Student: The target is Gp196 from Wphvirus: MRQQKETSICLICEEFNQDTLTLTKSSNTSDLKLEFVFIRDVKGSRHKRIKYTLLLDKKEENILYDYIDGVNSDNSIRFDDGANDLEISLNNWNRTITLSINSNDIIASQDNKQTILDLLDWRM

The starting antibody Fv is: VH: QVQLLESGAVLARPGTSVKISCKASGFTFTEGTMHWVKQRPGQGLEWIGGNLLRKGKIMYDPKFQGRVTITADTSTSTVFMELSSLRSEDTAVYYCARSGRLIFYYWGQGTLVTVSS VL: DIQMTQSPSSLSASVGDRVTITCKASQDIDNYLSWYQQKPEKAPKSLIYYAYSLADGVPSRFSGSGSGTDYTLTISSLQPEDFATYYCLQHYSYPLTFGGGTKVEIK

Modelled complex:
């Protein structure tokens, strides 16, 4: 392939009707896209898919990098684009990353830190 | 609680070497970049070099290249700076600092190195 | 190497004054500029990152502005604890470079 416009990773990948989180970095912009998909039960046998998409600009991406890297030791970081409210926290006791968007949680392992940091390392 | 604790003051003679340390606690050692910053008495801040700990990449200001060696010991969570061929203009306080991409989040207390004959 | 020209090198001011300090970069640094406060015999303290964002715990009387090559630190109403030396730092590219510093003294 001569050029990829986007590089994506999934922290929680869809295999069988589960909540998912995908991070996509475009080679043409500094923006980072976070896509959350939540599967929720409704009455009967039906499932509802709720999707949230948040774009982080260059400053916000660097905030995320410093937090996931751990050099920023705050309890949490927060991004708000007017439509979405995302809070991210690391829990070192159980080695999790909690991403809470509009009061819906994705819980990933801190084993994913390196994958996230590698996605964000395009400047270096 | 994050802390950068530097080694004690040093009195050295011209032409010798000094190695000072910066011990990190309260965070995973491989996080961020560790920097060394020089400040001569009554003067401004001057960046010497840094160690991007996650990748082990070391960078130097060209004016210090050749006389300064920055190293790290992950087993003790300690970063070192060795300055050789000491001169009187090397008399300064040397700070270690920890940064991410945005800011120097933490600073050590500084190590005074005095070079006198 | 990117040169940082900070001005003034010193100033005298009274409590309550508005203080403005500038840094000019020799090239566009894309807001990769931070501001630090240093009191005598103390390590620097981080004030502003990404040109305009306050570091944690920094009073709202501090603000940063600018873009490209020209950046400004403003103290809207100087307090007794603000008498110190201030430095800008570019971290757009290595080697990192500080401005020459601005000493803010009591009038």
């Amino acid at each position: 392939m001569r050029q990829q416009k986007e590089t994506s990773i999934c922290l929680i990948c869809e295999e069988f009707n589960q909540d998912t989180l995908t991070l996509t970095k475009s080679s043409n912009t500094s923006d980072l896209k976070l896509e959350f998909v939540f599967i929720r039960d409704v009455k009967g046998s039906r499932h509802k898919r709720i999707k949230y998409t948040l774009l982080l600009d260059k400053k916000e991406e660097n905030i995320l990098y410093d937090y996931i890297d751990g050099v920023n030791s705050d309890n949490s970081i927060r991004f708000d684009d007017g439509a979405n409210d995302l809070e991210i926290s690391l829990n070192n006791w159980n080695r999790t990353i909690t991403l809470s968007i509009n009061s819906n949680d994705i819980i990933a392992s801190q084993d994913n830190k390196q994958t996230i940091l590698d996605l964000l390392d395009w400047r270096m | 609680q994050v802390q950068l604790l530097e080694s004690g003051a040093v009195l050295a003679r011209p032409g010798t070497s000094v190695k000072i340390s910066c011990k990190a606690s309260g965070f995973t050692f491989t996080e961020g970049t560790m920097h060394w910053v020089k400040q001569r008495p009554g003067q401004g801040l001057e960046w010497i070099g840094g160690n991007l700990l996650r990748k082990g990449k070391i960078m130097y200001d060209p004016k210090f290249q050749g006389r300064v060696t920055i190293t790290a010991d992950t087993s003790t969570s300690t970063v070192f700076m060795e300055l050789s061929s000491l001169r009187s203009e090397d008399t300064a306080v040397y700070y270690c600092a920890r940064s991410g991409r945005l800011i120097f989040y933490y600073w050590g207390q500084g190590t005074l190195v005095t070079v006198s004959s | 190497d990117i040169q940082m020209t900070q001005s003034p090198s010193s100033l005298s001011a009274s409590v309550g004054d508005r203080v403005t300090i500038t840094c000019k970069a020799s090239q566009d640094i894309d807001n990769y500029l931070s501001w630090y406060q240093q009191k005598p015999e103390k390590a620097p303290k981080s004030l502003i990152y990404y040109a305009y964002s306050l570091a944690d715990g920094v009073p709202s009387r501090f603000s940063g502005s600018g873009s490209g090559t020209d950046y400004t630190l403003t103290i809207s109403s100087l307090q007794p604890e603000d008498f110190a030396t201030y430095y800008c730092l570019q971290h757009y590219s290595y080697p990192l470079t500080f401005g020459g510093g601005t000493k803010v003294e009591i009038k």

How does it sit?

Tutor: Mostly against helices. Numbering is sequential along each chain; H: and L: mark the heavy and light chains, and target residues have no prefix. CDR-H3 lies along N62 to N72, CDR-H2 reaches D118 and D121, and the light chain meets K58 and K59. All structures and binding effects here are computed estimates that experiments would have to confirm.

Student: H:Y105 hydrogen-bonds to D66, and L:Y32 to N62. Is H:Y105M/L:Y32F predicted to help or hinder?

Tutor: To hinder, greatly: no reliable pose emerges. Both hydroxyls disappear, though either loss could be responsible.

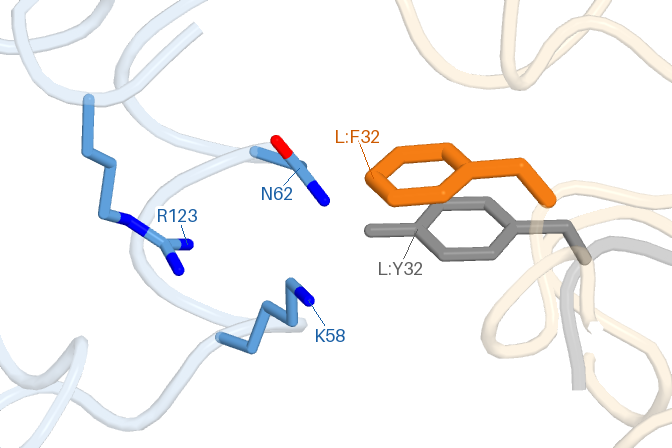
L:Y32F near K58, N62 and R123, with the old side chain gray, the new orange and target residues blue. The close-ups each come from a single predicted structure, whose polar contacts are dashed; the text counts only contacts that most of the models share.

Student: H:S99 grazes V71, and L:Y92 grazes R123. What does H:S99I/L:Y92F do to predicted binding?

Tutor: It strengthens it, making this the parent sequence. H:I99 still grazes V71, and L:F92 has no steady contact. H:E31 now pairs with K113 and H:R54 with D69, so the benefit may be indirect.

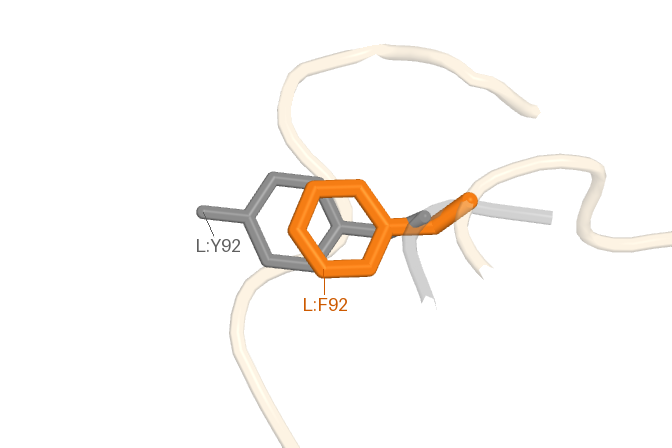
L:Y92F, with no target residue close enough to show.

Student: H:Y106 packs on S73 and bonds to its backbone, while L:D56 sits near the like-charged D74. Is H:Y106I/L:D56R a predicted improvement?

Tutor: No, a large regression, with no dependable pose. Arginine should complement D74, but its effect can't be separated from the isoleucine's.

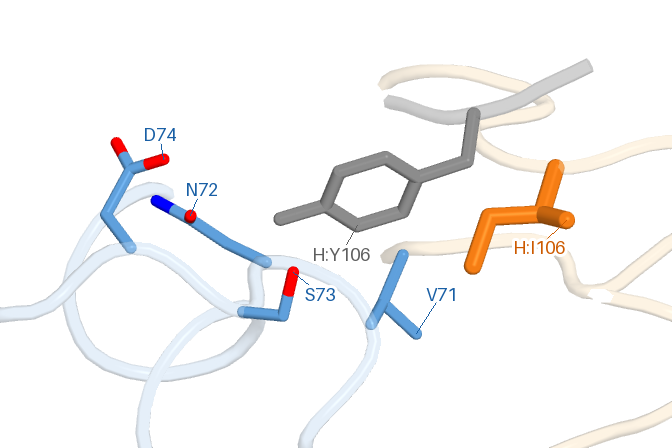
H:Y106I beside target residues V71 to D74.

Student: H:E31 forms that salt bridge to K113, and L:Y52 brushes K59. Is the expected effect of H:E31G/L:Y52N positive or negative?

Tutor: Strongly negative. H:G31 only skims D69, and L:N52 has no steady partner. Losing the charge pair may contribute, as may loosening CDR-H1 with glycine.

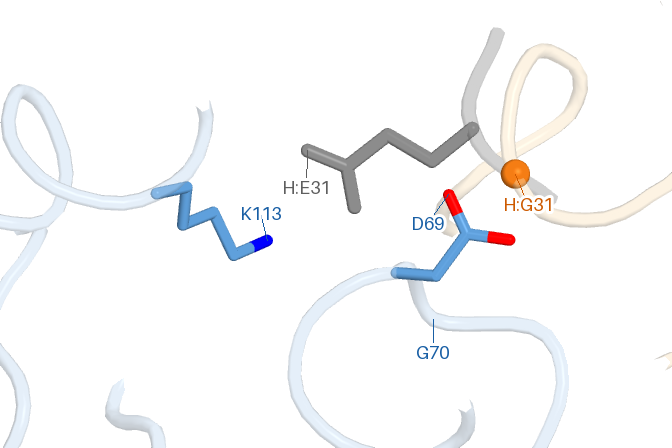
H:E31G near D69, G70 and K113.

Student: Back at the residues facing S73 and D74, what is your verdict on H:Y106R/L:D56E?

Tutor: A major predicted hindrance; the complex has no trustworthy arrangement. Glutamate keeps the negative charge near D74, but the arginine is equally suspect.

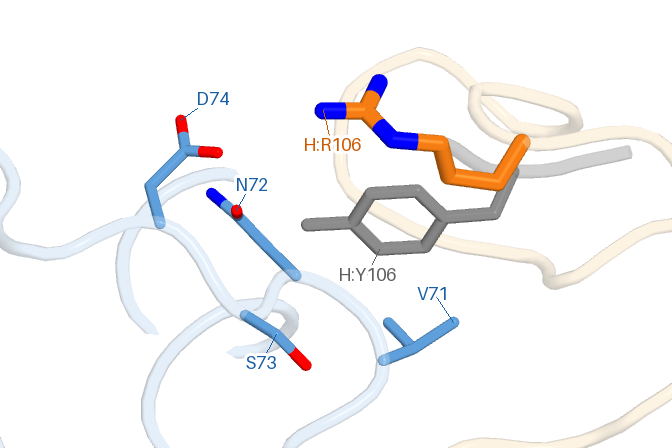
H:Y106R laid onto the parent's pose, beside V71 to D74.

Student: How does H:E31N/H:Y106R, changing the partners of K113 and S73, affect modelled binding?

Tutor: It becomes much weaker, again without a settled pose. Both variants carrying H:R106 fare badly, which implicates it without isolating it.

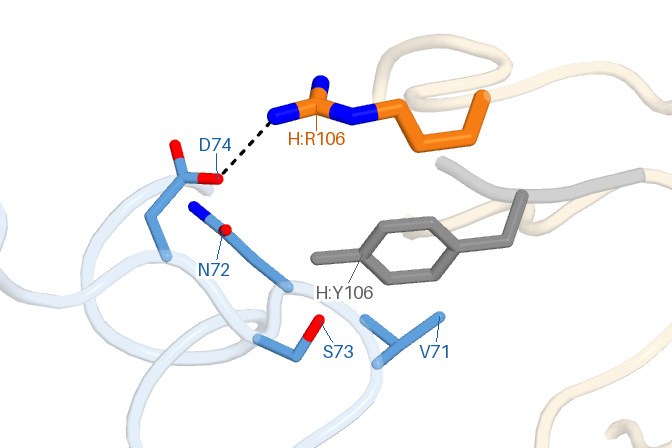
H:Y106R near V71, N72, S73 and D74.

Student: H:G32 makes a backbone-to-backbone hydrogen bond with D69. Does H:G32A improve the prediction?

Tutor: No, it is far worse, and the placement becomes uncertain. One added methyl is enough, suggesting that this approach needs glycine's small size or backbone freedom.

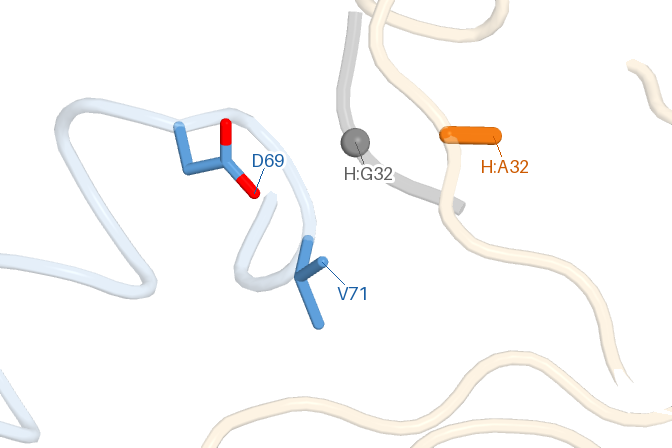
H:G32A beside D69 and V71.

Student: H:R54 pairs with D69 and touches Q114 and L117; H:R101 pairs with D121 and touches N62, Y65 and D66. Which way does H:R54Y/H:R101K move predicted affinity?

Tutor: Sharply down, leaving no credible pose. Tyrosine lacks the charge, and lysine lacks arginine's broad hydrogen-bonding group. Either might matter on this acidic surface.

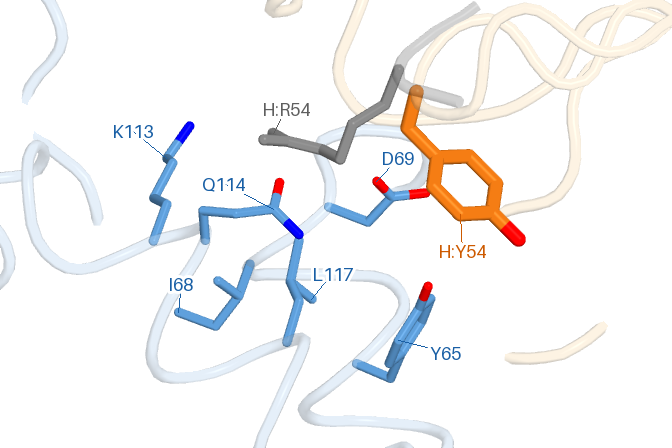
H:R54Y laid onto the parent's pose, near Y65, D69, Q114 and L117.

Student: L:D30 forms a salt bridge with K58, and L:S53 hydrogen-bonds to K59. Help or hindrance from L:D30L/L:S53I?

Tutor: A severe hindrance in the model, which can't place the binder reliably. Hydrocarbon side chains presumably leave the lysine tips without polar partners.

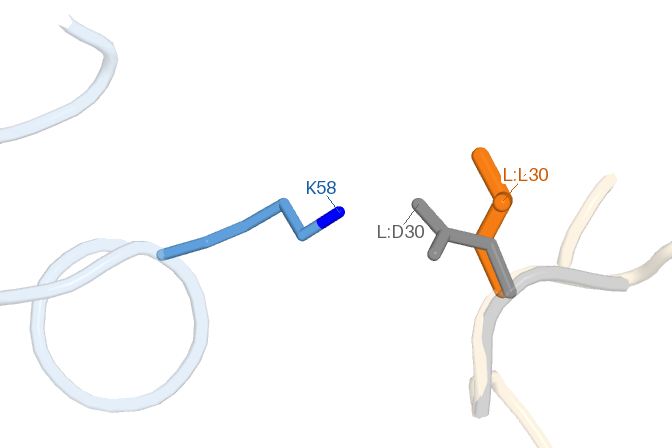
L:D30L laid onto the parent's pose, near K58.

Student: H:I99 only brushes V71. What follows from H:I99V?

Tutor: Much weaker predicted binding, with no convincing pose. That slight contact doesn't explain so large an effect.

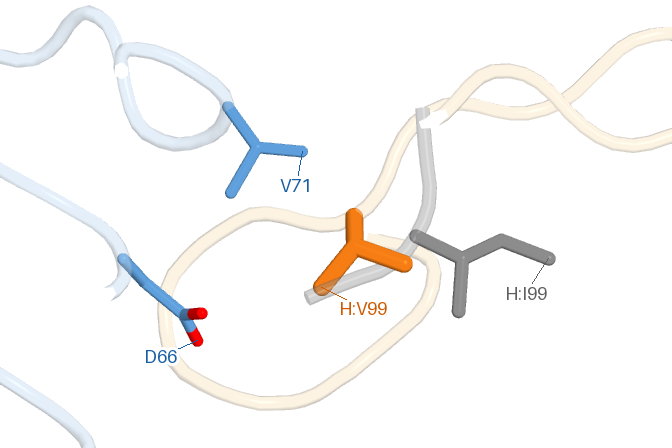
H:I99V laid onto the parent's pose, near D66 and V71.

Student: L:Y50 packs against K59. Is L:Y50W an improvement?

Tutor: Yes, a predicted improvement, and the new parent sequence. L:W50 covers both K58 and K59, probably because its broader ring suits their long hydrocarbon stems. H:L102 also gains a backbone bond to D66, and L:Y32 packs on N62.

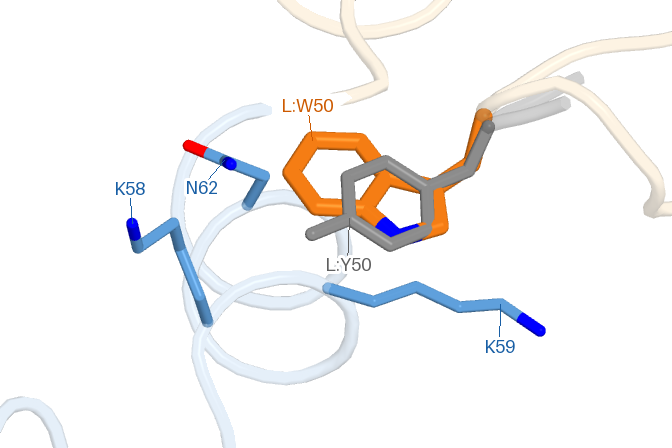
L:Y50W with K58, K59 and N62.

Student: H:I99 still skims V71, and H:Y106 holds S73. Is H:I99S/H:Y106N computed to be positive or negative?

Tutor: Positive, so it becomes the parent sequence. The restored H:S99 grazes V71, and H:N106 has no steady contact. H:E31 trades K113 for packing on G70, and H:R54 pairs with D118. The S73 and K113 contacts thus look dispensable here, though neither substitution can be credited alone.

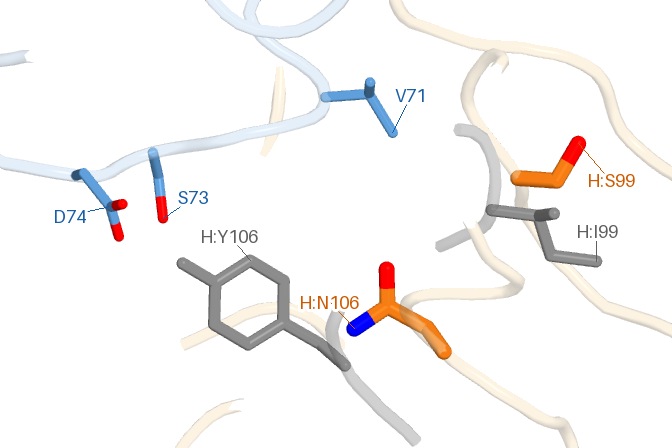
H:Y106N and H:I99S near V71, S73 and D74.

Student: H:G32 bonds to D69 through its backbone, and L:Y32 hydrogen-bonds to N62. Your verdict on H:G32N/L:Y32F?

Tutor: A large predicted hindrance. H:N32 loses D69, H:E31 leaves G70, and L:F32 merely brushes K58 and N62. This fits a need for glycine, though the missing hydroxyl may also count.

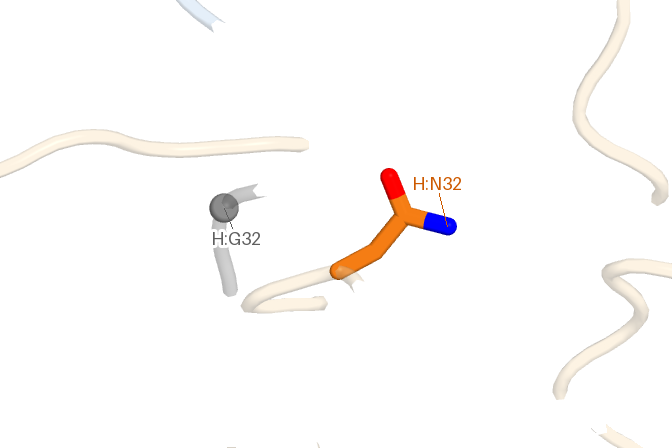
H:G32N with the parent laid onto the new pose, and no target residue close enough to show.

Student: H:L102 packs on N62 and I63 and bonds to D66 through its backbone; framework residue L:Y49 grazes K59. What does H:L102S/L:Y49Q do?

Tutor: Predicted binding weakens greatly, and no firm pose remains. Serine probably can't replace leucine's nonpolar packing, although L:Y49Q may share the blame.

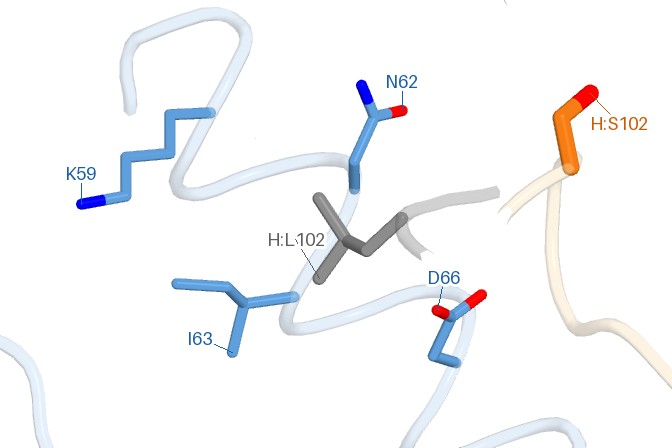
H:L102S laid onto the parent's pose, near K59, N62, I63 and D66.

Student: Which design comes out best?

Tutor: The one carrying H:Y106N/L:Y50W/L:Y92F, predicted to bind far better than the start, with a confidently modelled interface: VH: QVQLLESGAVLARPGTSVKISCKASGFTFTEGTMHWVKQRPGQGLEWIGGNLLRKGKIMYDPKFQGRVTITADTSTSTVFMELSSLRSEDTAVYYCARSGRLIFYNWGQGTLVTVSS VL: DIQMTQSPSSLSASVGDRVTITCKASQDIDNYLSWYQQKPEKAPKSLIYWAYSLADGVPSRFSGSGSGTDYTLTISSLQPEDFATYYCLQHFSYPLTFGGGTKVEIK

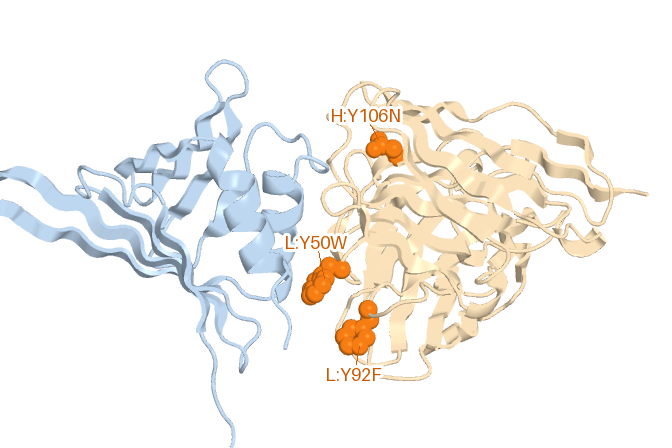
The final complex, with the target pale blue, the binder pale orange and side chains differing from the start as orange spheres.

Student: So what does this target want?

Tutor: The predictions favor a CDR-H3 that grips the helix around D66: arginine at H:101 reaching N62 and D121, leucine at H:102 against I63, and tyrosine at H:105 bonding to D66. They favor positive charges at H:54 and H:55 for D118 and D121, glycine at H:32 beside D69, and tryptophan at L:50 across K58 and K59, with hydroxyls at L:32 and L:53 for N62 and K59.

Avoid enlarging H:32 or putting valine at H:99, and be wary of arginine at H:106 or of stripping polar partners from the lysines. Only the preferences at H:32, H:99 and L:50 rest on single substitutions; the rest are inferred from contacts and paired changes.